Nanobody variants against a GntR family regulator

The nanobody covered a patch of helices and an adjoining extended strand on a GntR family transcriptional regulator from Anaerotignum faecicola. The helices offered hydrophobic side chains bordered by polar ones, and the strand offered backbone for hydrogen bonding. All structures and changes in binding described here were computed, not measured.

Target sequence, possibly a single domain: MAKNELDLQMEDYQYLPLRDVVFRTLRQAILRGELKPGERLMEIRLANQLGVSRTPIREAIRMLELDGLVIMVPRKGAQVARSRKKI

Starting nanobody: QVQLVESGGGLVQAGGSLRLSCAASGSISNLFAMGWYRQAPGKQRELVAVIFSTGFKLYADSVEGRSTISSDNAKNTVYLQLSSLKPEDTAVYYCNALRLDEDDPDVVPLYWGQGTQVTVSS

Modelled complex:
């Protein structure tokens, strides 16, 4: 069991869905303040910065909203949440 | 297949500096990102820094202002410059690489190096 848990953890990092890579990248950028509270998440800009299409960006933004790190604001779109988030 | 070889680790006094290198070889034309992680004894592996093929960089909080990630594309090598080192930076540092698969763009093969030890004495 302990050996299998370690092997599973290593296998989890050998092949990743692209949306998970993007999600983890954007989450870290938010937590470090590189994407600031209230900052709009510009899909095309983020896609260009990471070298990916817009699809994994939109998927990652949805995952960030579910985690409370991003909110959807009418007429303005997705923004980094201004309040302290809960993980 | 991608092979990653780290170098540049060693023993250094607190306040000192080290430059870690990671040379990539093999099927490297589609590398999307390369990064550095570290693992201290009894702790989980954690991100230190990542650089994307576009030049975008991201750093962990614990090394912000004390590290610089860079690449030399002609040598297929990524560097991590660490400065103002602290004893808590003592860890095995691992290079990783993410490759985009043109046949399956939803999947990102991930490769790890063997690691290089950094030890910071007080």
């Amino acid at each position: 069991m302990a050996k299998n848990e370690l092997d599973l953890q290593m296998e989890d990092y050998q092949y990743l869905p692209l949306r998970d890579v993007v999600f983890r990248t954007l989450r870290q950028a938010i937590l470090r303040g590189e994407l600031k509270p209230g900052e709009r998440l510009m899909e095309i800009r983020l896609a260009n910065q990471l070298g990916v299409s817009r699809t994994p960006i939109r998927e990652a933004i949805r995952m960030l909203e579910l985690d409370g790190l991003v909110i959807m604001v009418p007429r303005k779109g997705a923004q980094v949440a201004r309040s302290r988030k809960k993980i | 297949q991608v092979q990653l070889v780290e170098s540049g680790g060693g023993l250094v006094q607190a306040g000192g500096s080290l430059r870690l290198s990671c040379a990539a070889s093999g099927s490297i034309s589609n590398l999307f990102a390369m990064g550095w992680y570290r693992q201290a004894p009894g702790k989980q592996r954690e991100l230190v820094a990542v650089i994307f093929s576009t030049g975008f960089k991201l750093y962990a909080d614990s090394v912000e202002g004390r590290s610089t990630i860079s690449s030399d594309n002609a040598k297929n090598t990524v560097y991590l410059q660490l400065s103002s080192l602290k004893p808590e930076d003592t860890a095995v540092y691992y290079c990783n690489a993410l490759r985009l698969d043109e046949d399956d763009p939803d999947v990102v093969p991930l490769y790890w190096g063997q690691g290089t030890q950094v030890t910071v004495s007080s």

Numbering runs sequentially along each chain, not by an antibody scheme, and all changes were to the binder. Initially, binder CDR2 residues F52, F56 and L58 lay against the helices, while framework D61 and E64 formed salt bridges with target R32. In CDR3, D106, V108 and L110 paired backbone to backbone with target L18, L16 and Q14. Each variant was compared with the reference, the best design up to that point.

1. In silico, the S53R/D106N variant's affinity improved over the starting design, and it became the reference. Neither serine nor arginine at 53 made a steady contact, and the neutral N106 kept aspartate's backbone hydrogen bond with target L18. Binder L47 lost its packing against target Q28. These contacts did not explain the gain or single out either change.

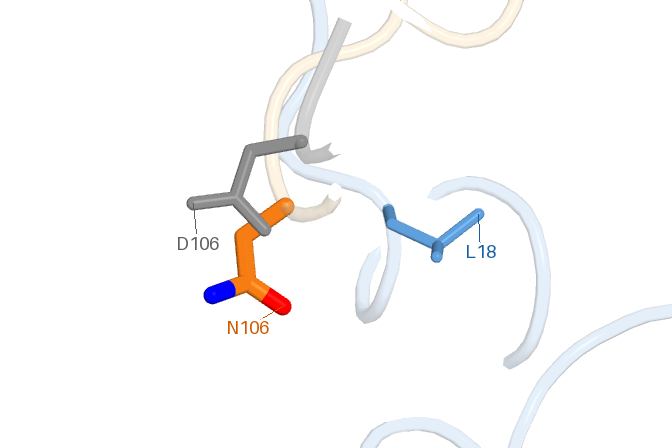
D106N beside target L18, with the old side chain gray, the new one orange and the target blue. In every panel, a dashed line is a polar contact in that particular model; only those that persist from model to model count as bonds in the text.

2. Modelling N106D with L110S suggested much poorer binding. Binder N106 had bonded to target L18, and L110 had paired with Q14 and packed against Q14 and L16. The variant could not be placed reliably. Losing leucine's hydrophobic contact or restoring the charge may have contributed, but the two effects were not separated.

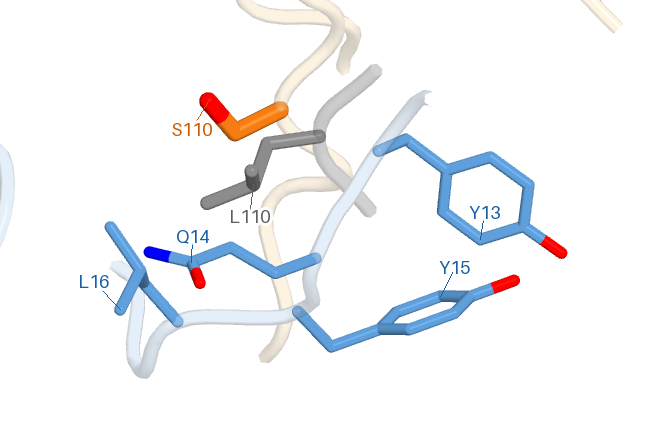
L110S with target Y13, Q14, Y15 and L16.

3. The T54S change was predicted to hurt binding severely. Threonine had rested against target Q49 and hydrogen-bonded to its backbone, whereas serine gave no dependable complex. Serine keeps the hydroxyl, so threonine's methyl group probably mattered for packing or for orienting that bond.

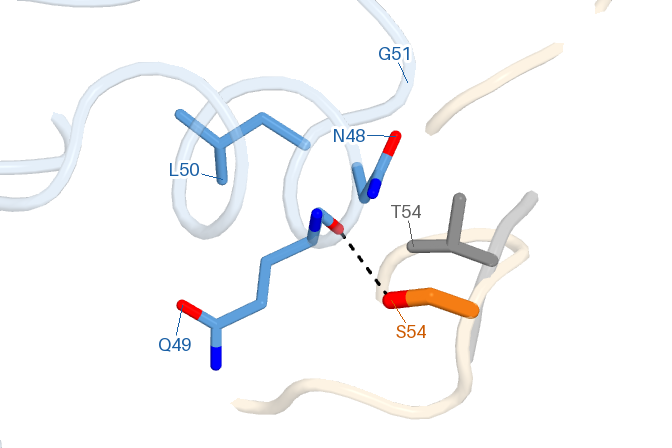
T54S with target N48, Q49, L50 and G51.

4. For T54Y, the computed call was greatly weakened binding. Tyrosine touched target G51 but lost both the packing and the hydrogen bond at Q49. Its ring probably carried the hydroxyl too far out to substitute for threonine's.

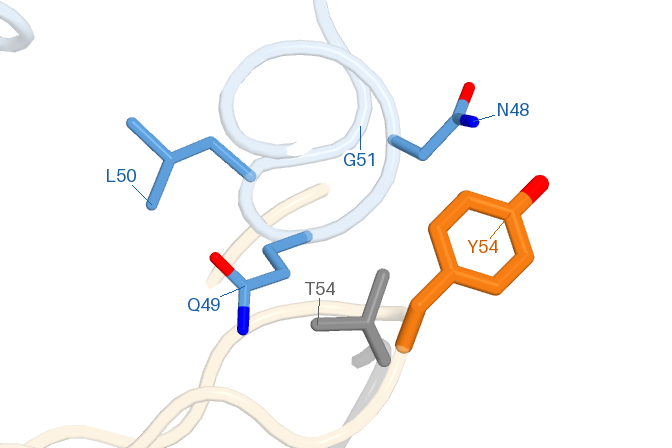
T54Y beside target residues N48 through G51.

5. The N106F variant's modelled affinity declined sharply relative to the reference. The backbone bond with target L18 survived, so the contacts left the drop unexplained. The ring gained no packing and may have been poorly accommodated in place of a small polar group.

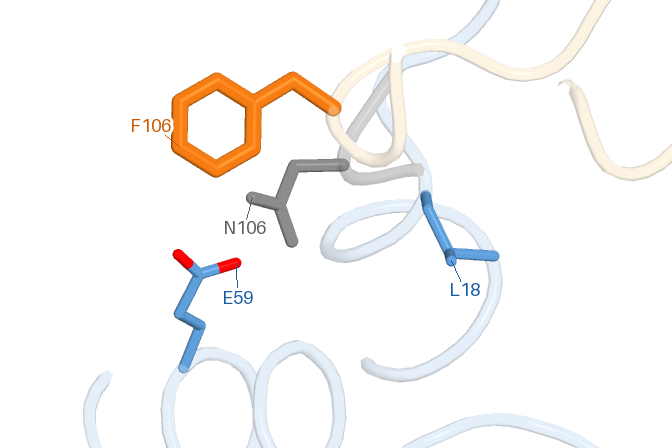
N106F with target L18 and E59.

6. Scoring Y59L suggested essentially unchanged binding, and the reference kept tyrosine. Both residues hydrogen-bonded to target R32 through their backbone, which plausibly made the side chain less important.

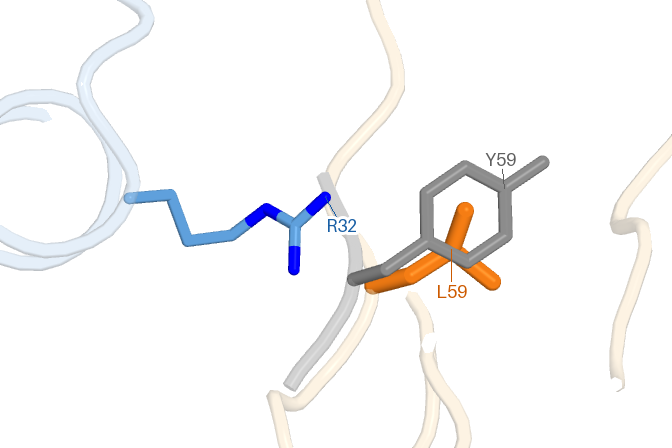
Y59L beside target R32.

7. The T54N change was expected to hurt binding badly. No reliable pose emerged to show whether asparagine could replace threonine's contacts with target Q49. Serine, tyrosine and asparagine can all donate hydrogen bonds, so threonine's compact, branched shape appeared to matter too.

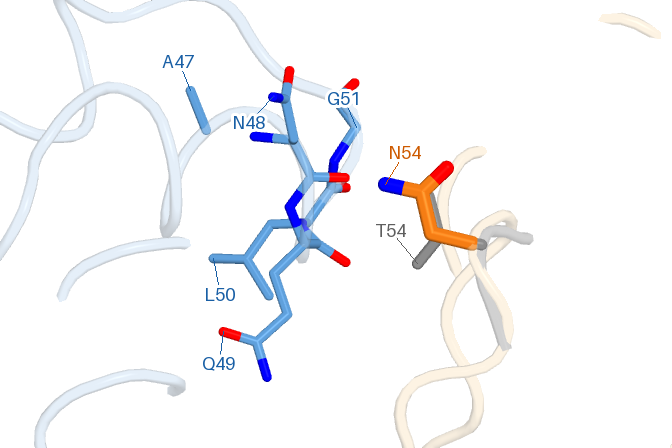
T54N laid onto the reference pose, with target A47 through G51.

8. For F56D, the prediction was much weaker binding than the reference. Phenylalanine had packed against target L50, and the variant's placement was uncertain. A short, charged side chain probably suited this hydrophobic neighbour poorly, offering little surface and being costly to bury.

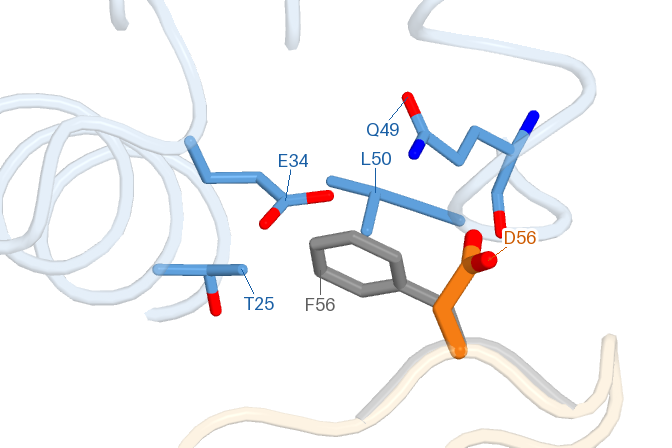
F56D laid onto the reference pose, with target T25, E34, Q49 and L50.

9. In silico, the L58F/P109L variant's affinity declined. Binder F58 still touched target T25 and Q28 but exchanged A29 for R32, while L109 kept proline's contact with target Y15. The larger ring may have fitted the helix less well, though neither change was tested alone.

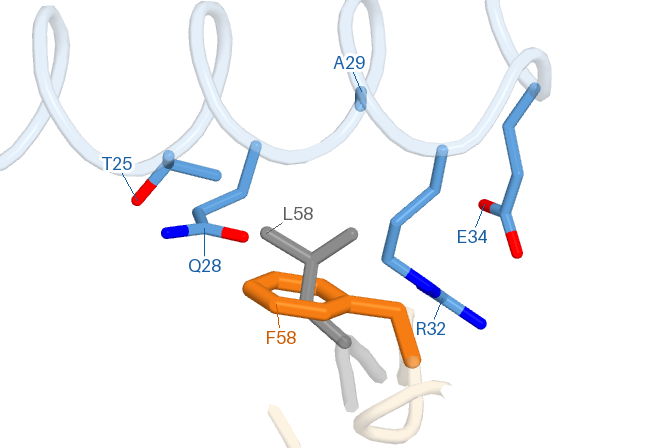
L58F with target T25, Q28, A29, R32 and E34.

10. Modelling F52I, Y59D and Y111N together suggested far poorer binding. In the reference, F52 had packed against target T25 and L50, Y59 had bonded to target R32, and Y111 had rested on target Y13. The variant gave no trustworthy complex. Removing three aromatic rings probably cost packing, but the loss could not be assigned to any one.

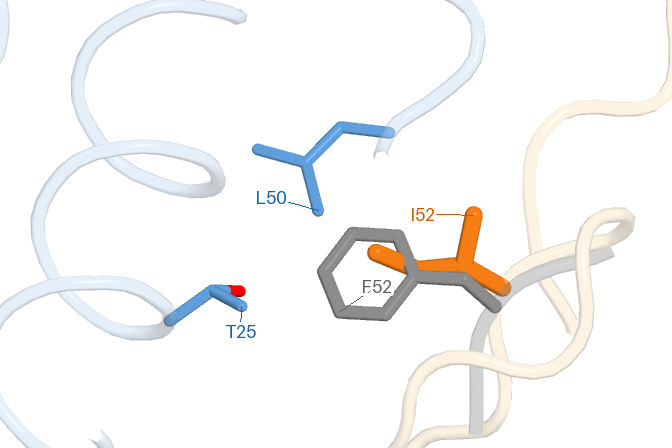
F52I with target T25 and L50.

11. The T54W and Y59D changes together were predicted to hurt binding heavily. The original residues had hydrogen-bonded to target Q49 and R32, respectively, and the variant had no well-defined placement. Earlier results at 54 made the bulky tryptophan a plausible cause, without excluding the aspartate.

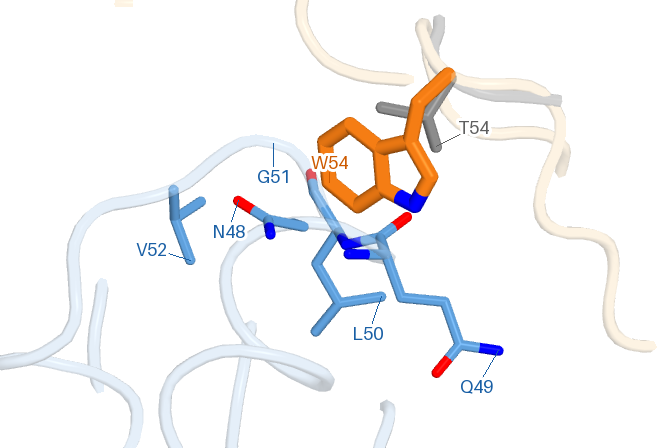
T54W laid onto the reference pose, with target N48 through V52.

12. For F52N, the computed call was sharply weakened binding, and the complex could not be modelled with confidence. Phenylalanine had spanned target T25 and L50, a surface that a small polar amide was unlikely to cover.

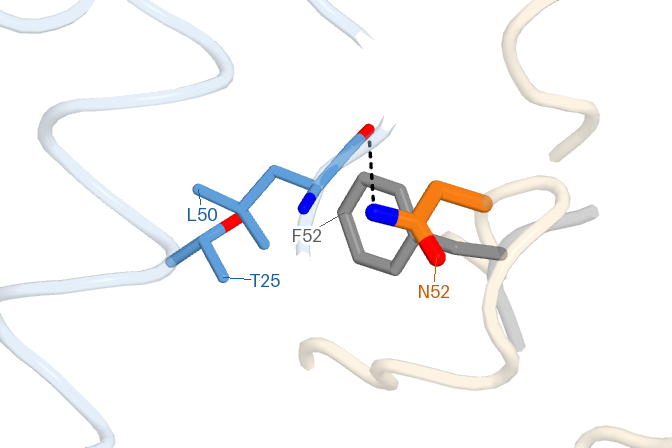
F52N beside target T25 and L50.

13. The P109I variant's predicted affinity improved, making it the new reference. Proline had touched only target Y15, whereas isoleucine reached both Y13 and Y15. Its branched hydrophobic side chain probably suited the two rings, and its preference for extended backbone may have helped strand pairing.

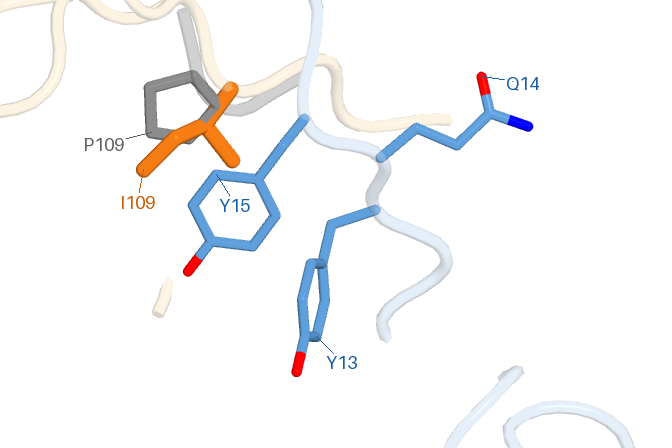
P109I with target Y13, Q14 and Y15.

14. Scoring L58Q, V107I and L110S together suggested better predicted binding, and all three were carried forward. Binder Q58 lost contact with target A29, kept T25 and Q28, and added a hydrogen bond to the T25 backbone. Binder I107 stayed on target Y15, while S110 kept the backbone bond with target Q14 but lost leucine's packing on Q14 and L16. Elsewhere, binder L98 gained contact with target V21, and E64 stopped packing against target R32. The new hydrogen bond may have helped, but no change was isolated. Serine at 110, also present in variant 2, was evidently tolerable in this setting.

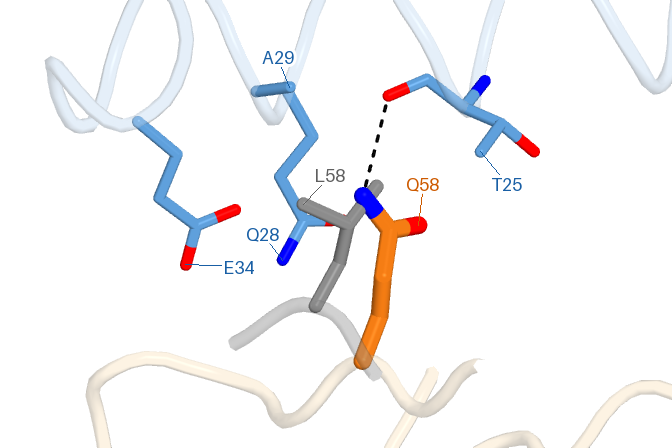
L58Q with target T25, Q28, A29 and E34.

15. The F32L change in CDR1 was predicted to help binding and entered the reference. Phenylalanine had most recently packed against target L18 and V21, and leucine touched V52 instead. The smaller hydrophobic side chain may have fitted more comfortably, although the exchange of contacts alone did not explain the gain.

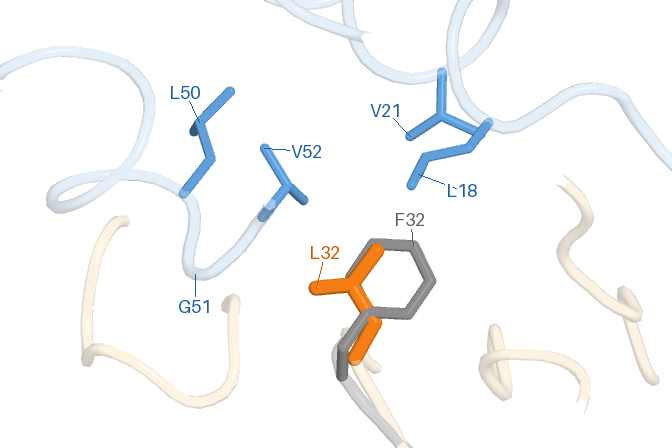
F32L with target L18, V21, L50, G51 and V52.

16. For N106E, predicted binding was on par with the reference, so asparagine stayed. Glutamate kept the backbone bond with target L18 but brought its negative charge near target E59. Any repulsion was apparently small or offset, which cautioned against crediting variant 1 simply to charge removal.

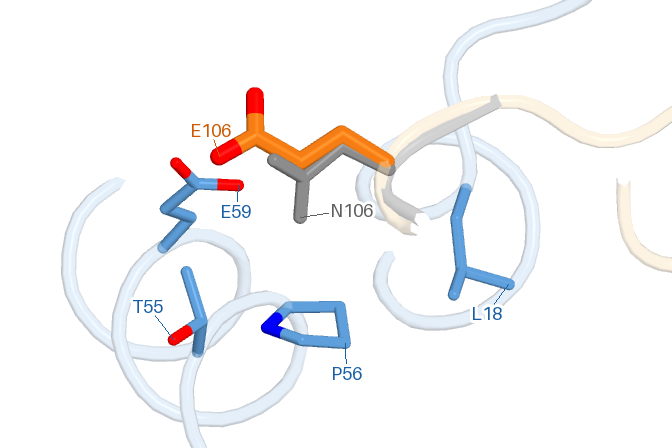
N106E with target L18, T55, P56 and E59.

The best design was variant 15, carrying F32L, S53R, L58Q, D106N, V107I, P109I and L110S. Its predicted binding was far better than the starting design's, and its interface was modelled with confidence.

Final nanobody: QVQLVESGGGLVQAGGSLRLSCAASGSISNLLAMGWYRQAPGKQRELVAVIFRTGFKQYADSVEGRSTISSDNAKNTVYLQLSSLKPEDTAVYYCNALRLDEDDPNIVISYWGQGTQVTVSS

In this model, binder R53 hydrogen-bonded to the backbone of target G51, and S110 touched target L16. Backbone pairing extended to binder W112 and target D12.

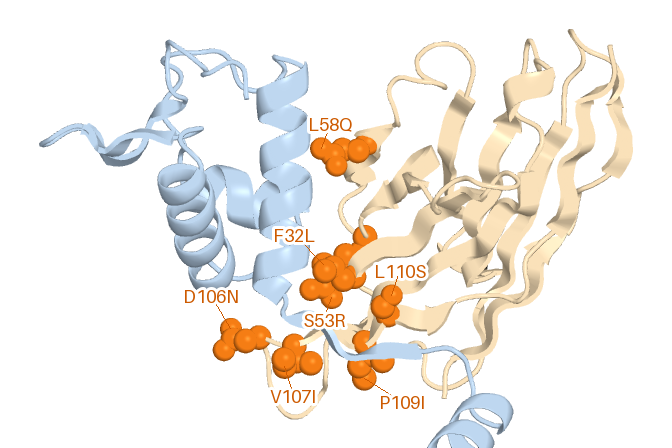
The final complex, with the target pale blue, the binder pale orange and side chains that differ from the start as orange spheres.

On the target's helices, the predictions favored aromatic binder residues at 52 and 56 over T25 and L50, threonine at 54 against Q49, and leucine rather than phenylalanine at 32. The best design also placed glutamine at 58 by the target T25 backbone and kept acidic residues at 61 and 64 opposite target R32. Along the strand, the predictions favored backbone pairing through binder 106, 108 and 110, with isoleucine at 109 against target Y13 and Y15. Binder 106 accepted asparagine or glutamate, and 59 accepted tyrosine or leucine. The changes predicted most clearly to be worth avoiding were small polar or charged residues at 52 or 56, phenylalanine at 106, and every tested replacement of T54, even serine.